A binder for this site has to cover an oily patch of aromatic and aliphatic side chains while getting along with the charges around it, acidic in some places and basic in others. The site belongs to the lysis inhibition regulator membrane protein from Karamvirus, and the binder is a helical miniprotein of 86 residues.

Target sequence: MTLRALAAILFAATLISPVSAEEANFEQYADGAMAVYSKFKEPSKEESERFFSFIKQKWAASSCTTQCTEEGVHAGKQYVSLTKVKLENEI

Starting binder: SELLTKTLKTVFVAKEMADTVSIERLRAAAKEIVREIKAEMKEKGTLTPEVEALSEEAVDGMSFDEVIAYLEEIADLIFADEEANN

Here is the predicted structure of the unmutated complex.
């Protein structure tokens, strides 16, 4: 628990001051998508590249300016639904 | 792992927003990740010469593209470590 909380804080601190509104929106979108990615059970490098390509395409089609984190979570969940990737709590 | 997620997000954001992400912010993130991978693999007992050779000071001499390549190398080392320890 403490390691996850520290990683989340460091993540935010590292990119907390984006240059533009577009960068801030994408960073929030990526945060949402990565929250889903963090639940993947032992993702391979190839699976990870497919995931990021998918998220990039969904971002390009997105026009979020508010609640971009939630849009990113939705995109991540769409990937899971389409590909049936295994999640950590799935036995 | 959380470290893998952090490393990959940093690369993903930097690549997609390359025109707007400052090199100083990217370098700071990379140095932090170097510290974290060394600490994590030392704690797990999986520290290798390749990981130990990573350098925070070297990051200060890197261009934007060089830092991204460095982070991609680090992600590959994390992938390899997780495969070897499962």

The structures, like the effects of every replacement, are inferred from computation rather than measured. Each step modifies the best design so far, called the reference, and is compared with it.

Step 1 changes Thr5 to Trp and Glu16 to Leu in the binder's first helix. Thr5 rests on the target's Met34, while Glu16 lies against Phe26 and forms a salt bridge with Lys56. The pair is predicted to be highly detrimental to binding and is dropped. No reliable bound arrangement emerges. Tryptophan's bulk, the lost charge or both could be responsible.

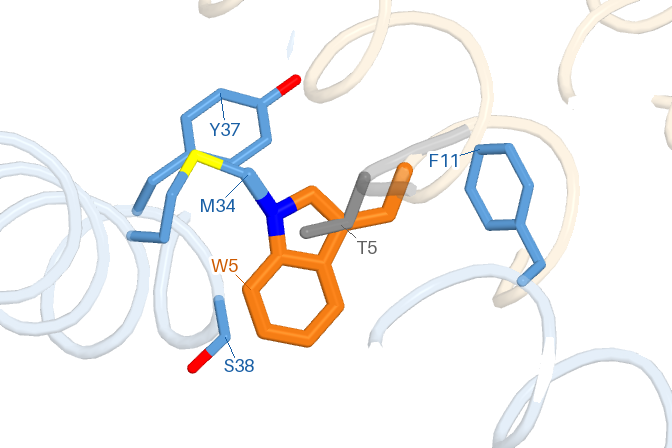
Thr5 to Trp beside target Met34, Tyr37 and Ser38, with the old side chain gray, the new one orange and target residues blue. Dashes in these pictures mark polar contacts in a single prediction; the text counts only contacts that most of the models share.

Step 2 changes Thr5 to Ile, next to target Met34, and Thr20 to Ser, at a loop position that hydrogen-bonds to target Glu23. The modelled association strengthens, and this becomes the reference. Ile5 reaches Tyr37 and Ser38 as well as Met34. Binder Ser20 touches Glu23 and hydrogen-bonds to the target's own Ser20, and binder Lys9 now meets Glu27. Fuller nonpolar contact at position 5 is a plausible cause, though the replacements are not separated.

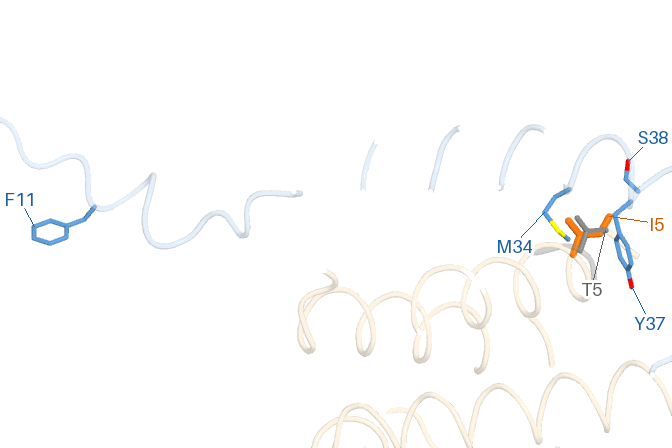
Thr5 to Ile, with target Met34, Tyr37 and Ser38.

Step 3 changes Glu16 to Lys, where the glutamate lies against target Phe26, Lys56 and Trp59. The result is expected to be a far looser binder, so Glu16 stays. The complex has no dependable structure, probably because a positive charge now faces the positive Lys56.

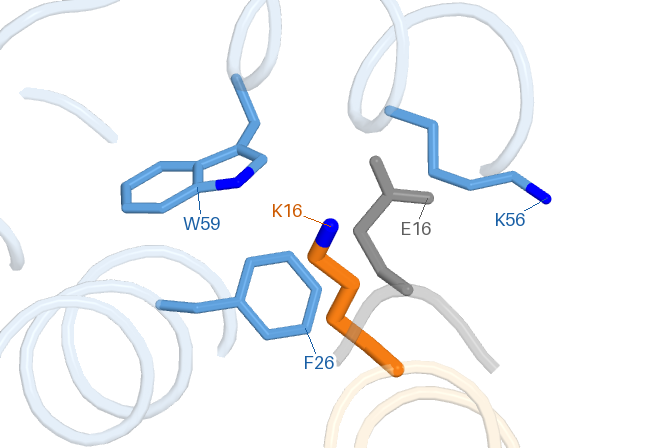
Glu16 to Lys, with target Phe26, Lys56 and Trp59.

Step 4 changes Ile5 to Ser and Asn86 to Lys. Ile5 covers target Met34, Tyr37 and Ser38, and the terminal Asn86 grazes Glu42. Predicted engagement is reduced, and neither is kept. Lys86 gains a salt bridge to Glu42, but Ser5 hardly reaches its neighbours and binder Lys9 slips off Glu27. The lost packing seems to outweigh the new charge pair.

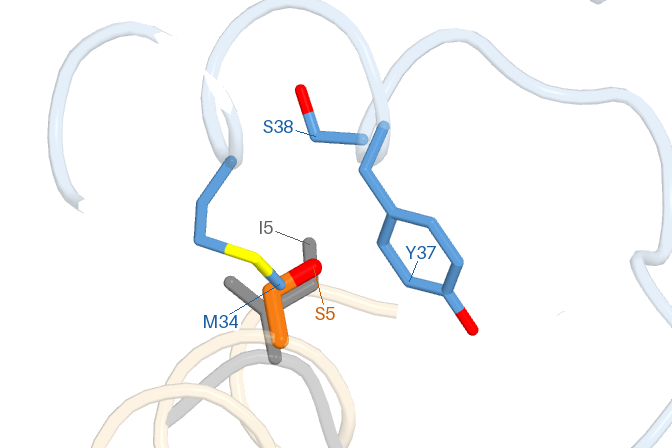
Ile5 to Ser, with target Met34, Tyr37 and Ser38.

Step 5 changes Val21 to Tyr, at a loop position touching target Glu23. Incorporating it is predicted to boost affinity, and it joins the reference. Tyr21 keeps that contact and adds a backbone hydrogen bond to Glu23. Binder Ser20 trades its packing against Glu23 for a hydrogen bond, while binder Val13 and Arg25 engage Glu27, the latter through a salt bridge. Tyrosine may help by settling the whole loop against this acidic stretch.

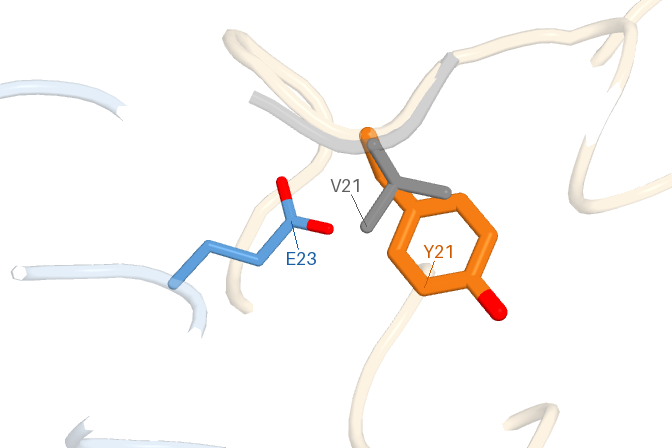
Val21 to Tyr, with target Glu23.

Step 6 changes Asp60 to Glu and Glu73 to Tyr, in the fourth and fifth helices, neither in lasting contact with the target. The computed verdict is neutral, and the reference stands. The new side chains also stay out of the interface.

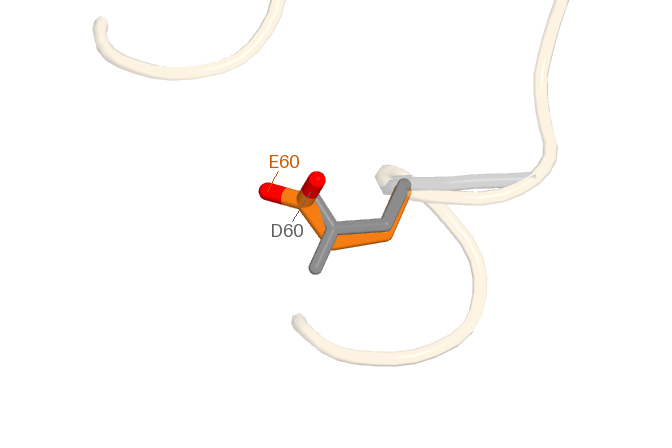
Asp60 to Glu, with no target residue near enough to draw.

Step 7 changes Ser20 to Glu and Phe79 to Gln. The serine hydrogen-bonds to target Glu23, and Phe79, in the fifth helix, leans on Ser44 and Lys45. Together they are predicted to harm binding severely and are discarded. Glu20 bonds to target Ser20 but brings negative charge close to Glu22 and Glu23, and binder Tyr21 loses its backbone bond. Gln79 only brushes target Pro43. Repulsion and lost packing may both contribute.

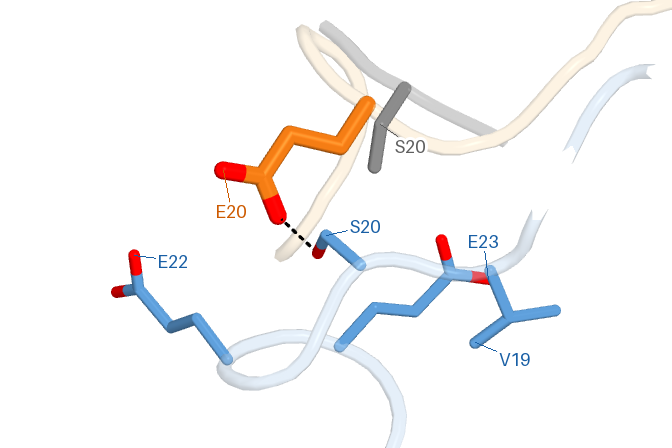
Binder Ser20 to Glu, with target Val19, Ser20, Glu22 and Glu23.

Step 8 changes Ile5 to Thr, Thr10 to Val, Asp19 to Pro and Glu83 to Ala. Only Ile5 has steady target partners: Met34, Tyr37 and Ser38. The modelled association weakens, so the reference holds. Thr5 misses Ser38, and the other three remain without stable contacts. Binder Lys9 also loses Glu27, and binder Met17 loses Glu22. Thinner packing could explain this, as could proline reshaping the loop.

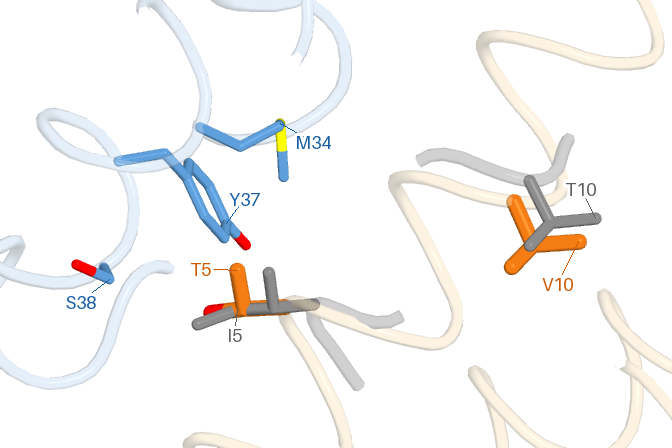
Ile5 to Thr and Thr10 to Val, with target Met34, Tyr37 and Ser38.

Step 9 changes Thr46 to Glu, at a loop position with no persistent target contact. The variant is expected to bind about as tightly as the reference and is not adopted. Glu46 finds no partner on the target either.

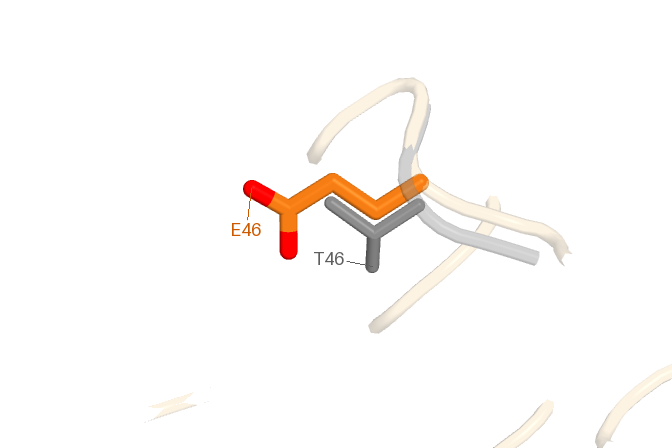
Thr46 to Glu, with no target residue close enough to show.

Step 10 changes Ile5 to Thr and Tyr21 to Val, restoring two starting residues. Ile5 spans target Met34, Tyr37 and Ser38, and Tyr21 holds Glu23. Predicted engagement falls sharply, and both reversions are rejected. Thr5 again misses Ser38. Val21 still touches Glu23, but the hydrogen bonds from binder positions 20 and 21 vanish, as does the contact of Val13 with target Glu27. This fits the idea that tyrosine organizes the loop.

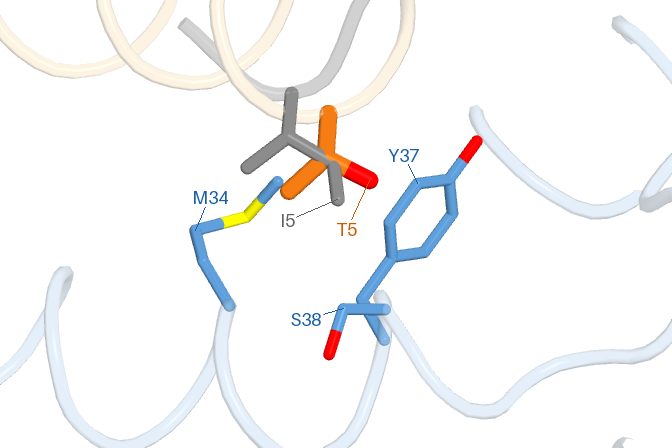
Ile5 to Thr, with target Met34, Tyr37 and Ser38.

Step 11 changes Leu8 to Ser and Phe79 to Gln. Leu8, in the first helix, nestles against target Tyr37 and Phe52, and Phe79 against Ser44 and Lys45. The pair is predicted to reduce affinity greatly and is set aside. Ser8 merely skims Met34 and Phe52, and Gln79 skims Pro43. Two nonpolar contacts disappear together, so their shares of the loss are unknown.

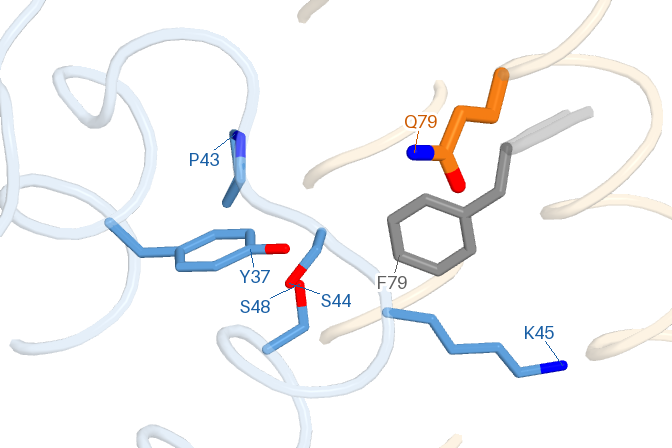
Phe79 to Gln, with target Pro43, Ser44 and Lys45.

Step 12 changes Glu50 to Asp in the third helix, and Val67 to Thr, Asp81 to Glu and Glu82 to Met in the fifth. None of the old residues consistently touches the target. The computed verdict is a gain, and all four enter the reference. Only Met82 makes a contact, with target Glu42. Exchanging an acid for a flexible nonpolar chain near another acid could help, but it is not tested alone.

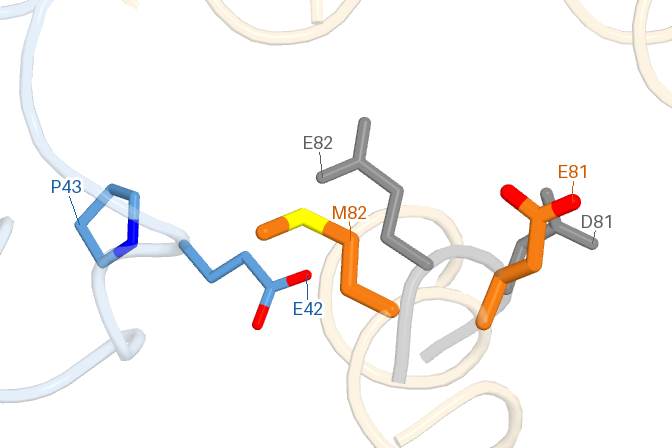
Glu82 to Met and Asp81 to Glu, with target Glu42 and Pro43.

Step 13 changes Ile5 to Val and Phe79 to Arg. Ile5 meets target Met34, Tyr37 and Ser38, and Phe79 meets Ser44 and Lys45. The combination is predicted to be neutral for binding and is not carried forward. Val5 keeps the same partners. Arg79 lies along Lys45 and hydrogen-bonds to target Ser48, while binder Met82 leaves Glu42. Gains and losses may roughly cancel.

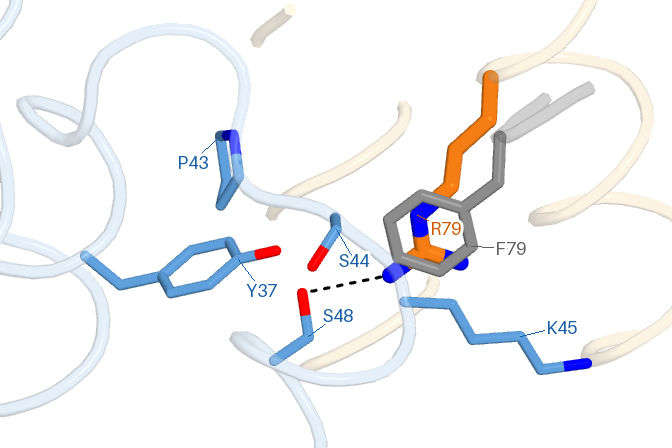
Phe79 to Arg, with target Ser44, Lys45 and Ser48.

Step 14 changes Ala69 to Glu, at a fifth-helix position without a regular target partner. The modelled association is essentially unaltered, and Ala69 stays. Glu69 likewise remains outside the interface.

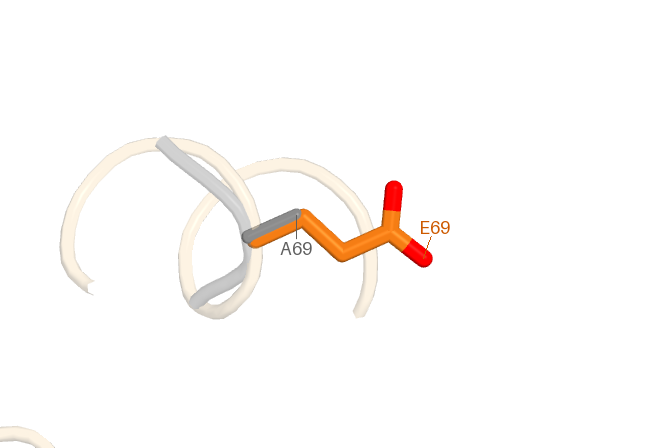
Ala69 to Glu, with no target residue within drawing range.

Step 15 changes Ser20 to Asn, where the serine hydrogen-bonds to target Glu23. The result is expected to bind more loosely and is dropped. Asn20 instead touches target Val19, and binder Tyr21 loses its backbone bond to Glu23. The longer side chain apparently disturbs the loop even without a charge.

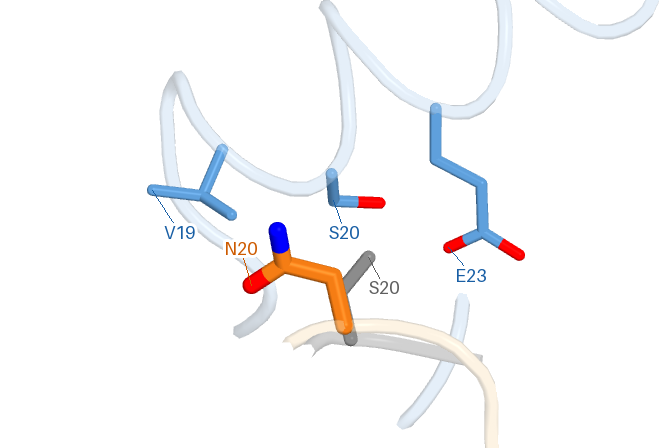
Binder Ser20 to Asn, with target Val19, Ser20 and Glu23.

Step 16 changes Leu4 to Ala, Val13 to Pro, Glu16 to Ser and Phe79 to Tyr. Leu4 grazes target Tyr37, Val13 touches Phe26 and Glu27, Glu16 meets Phe26 and pairs with Lys56, and Phe79 rests on Ser44 and Lys45. Predicted engagement is drastically reduced, and the reference stands. No trustworthy placement remains to explain why, though proline within a helix and the lost salt bridge are likely suspects.

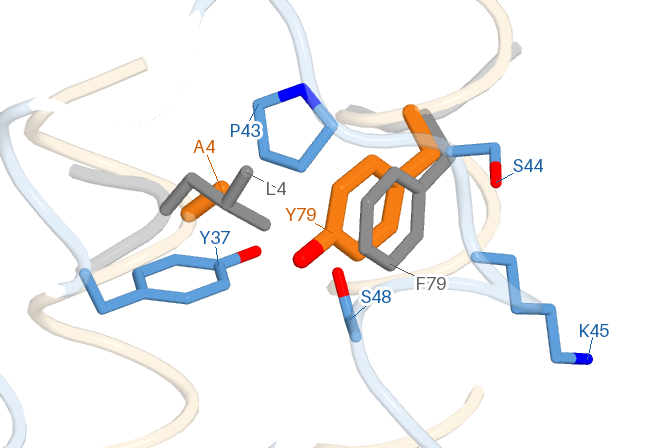
Phe79 to Tyr and Leu4 to Ala, laid onto the earlier design's pose, with target Tyr37, Ser44 and Lys45.

The best design is the one from step 12, predicted to bind far better than the start. It carries Ile5, Ser20, Tyr21, Asp50, Thr67, Glu81 and Met82.

Final binder: SELLIKTLKTVFVAKEMADSYSIERLRAAAKEIVREIKAEMKEKGTLTPDVEALSEEAVDGMSFDETIAYLEEIADLIFAEMEANN

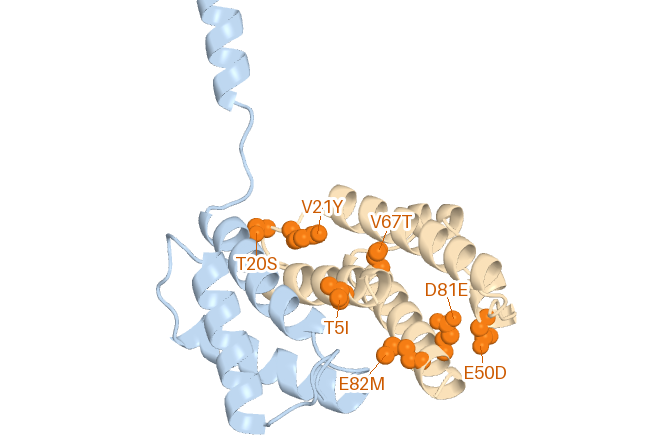
The whole final complex, with the target pale blue, the binder pale orange and side chains that differ from the start as orange spheres.

The predictions favor a first helix that lays nonpolar side chains (Ile5, Leu8, Phe12, Val13 and Met17) across the target's Phe26, Met34, Tyr37 and Phe52, with a medium, branched hydrocarbon at position 5. Complementary charges surround them: binder Glu16 with Lys56, Lys9 with Glu27 and Asp31, and Arg25 with Glu23 and Glu27. In the loop, they favor a small hydroxyl side chain at 20 and tyrosine at 21, supporting hydrogen bonds to target Glu23. On the fifth helix, Asp76 pairs with target Lys45, position 79 seems to suit a side chain able to lie along that lysine, and methionine at 82 may help. Designs fare worse in the predictions with lysine at 16 or asparagine at 20, and in combinations that put an acid at 20, small polar residues at 5 or 8, tryptophan at 5, glutamine at 79 or proline in the first helix.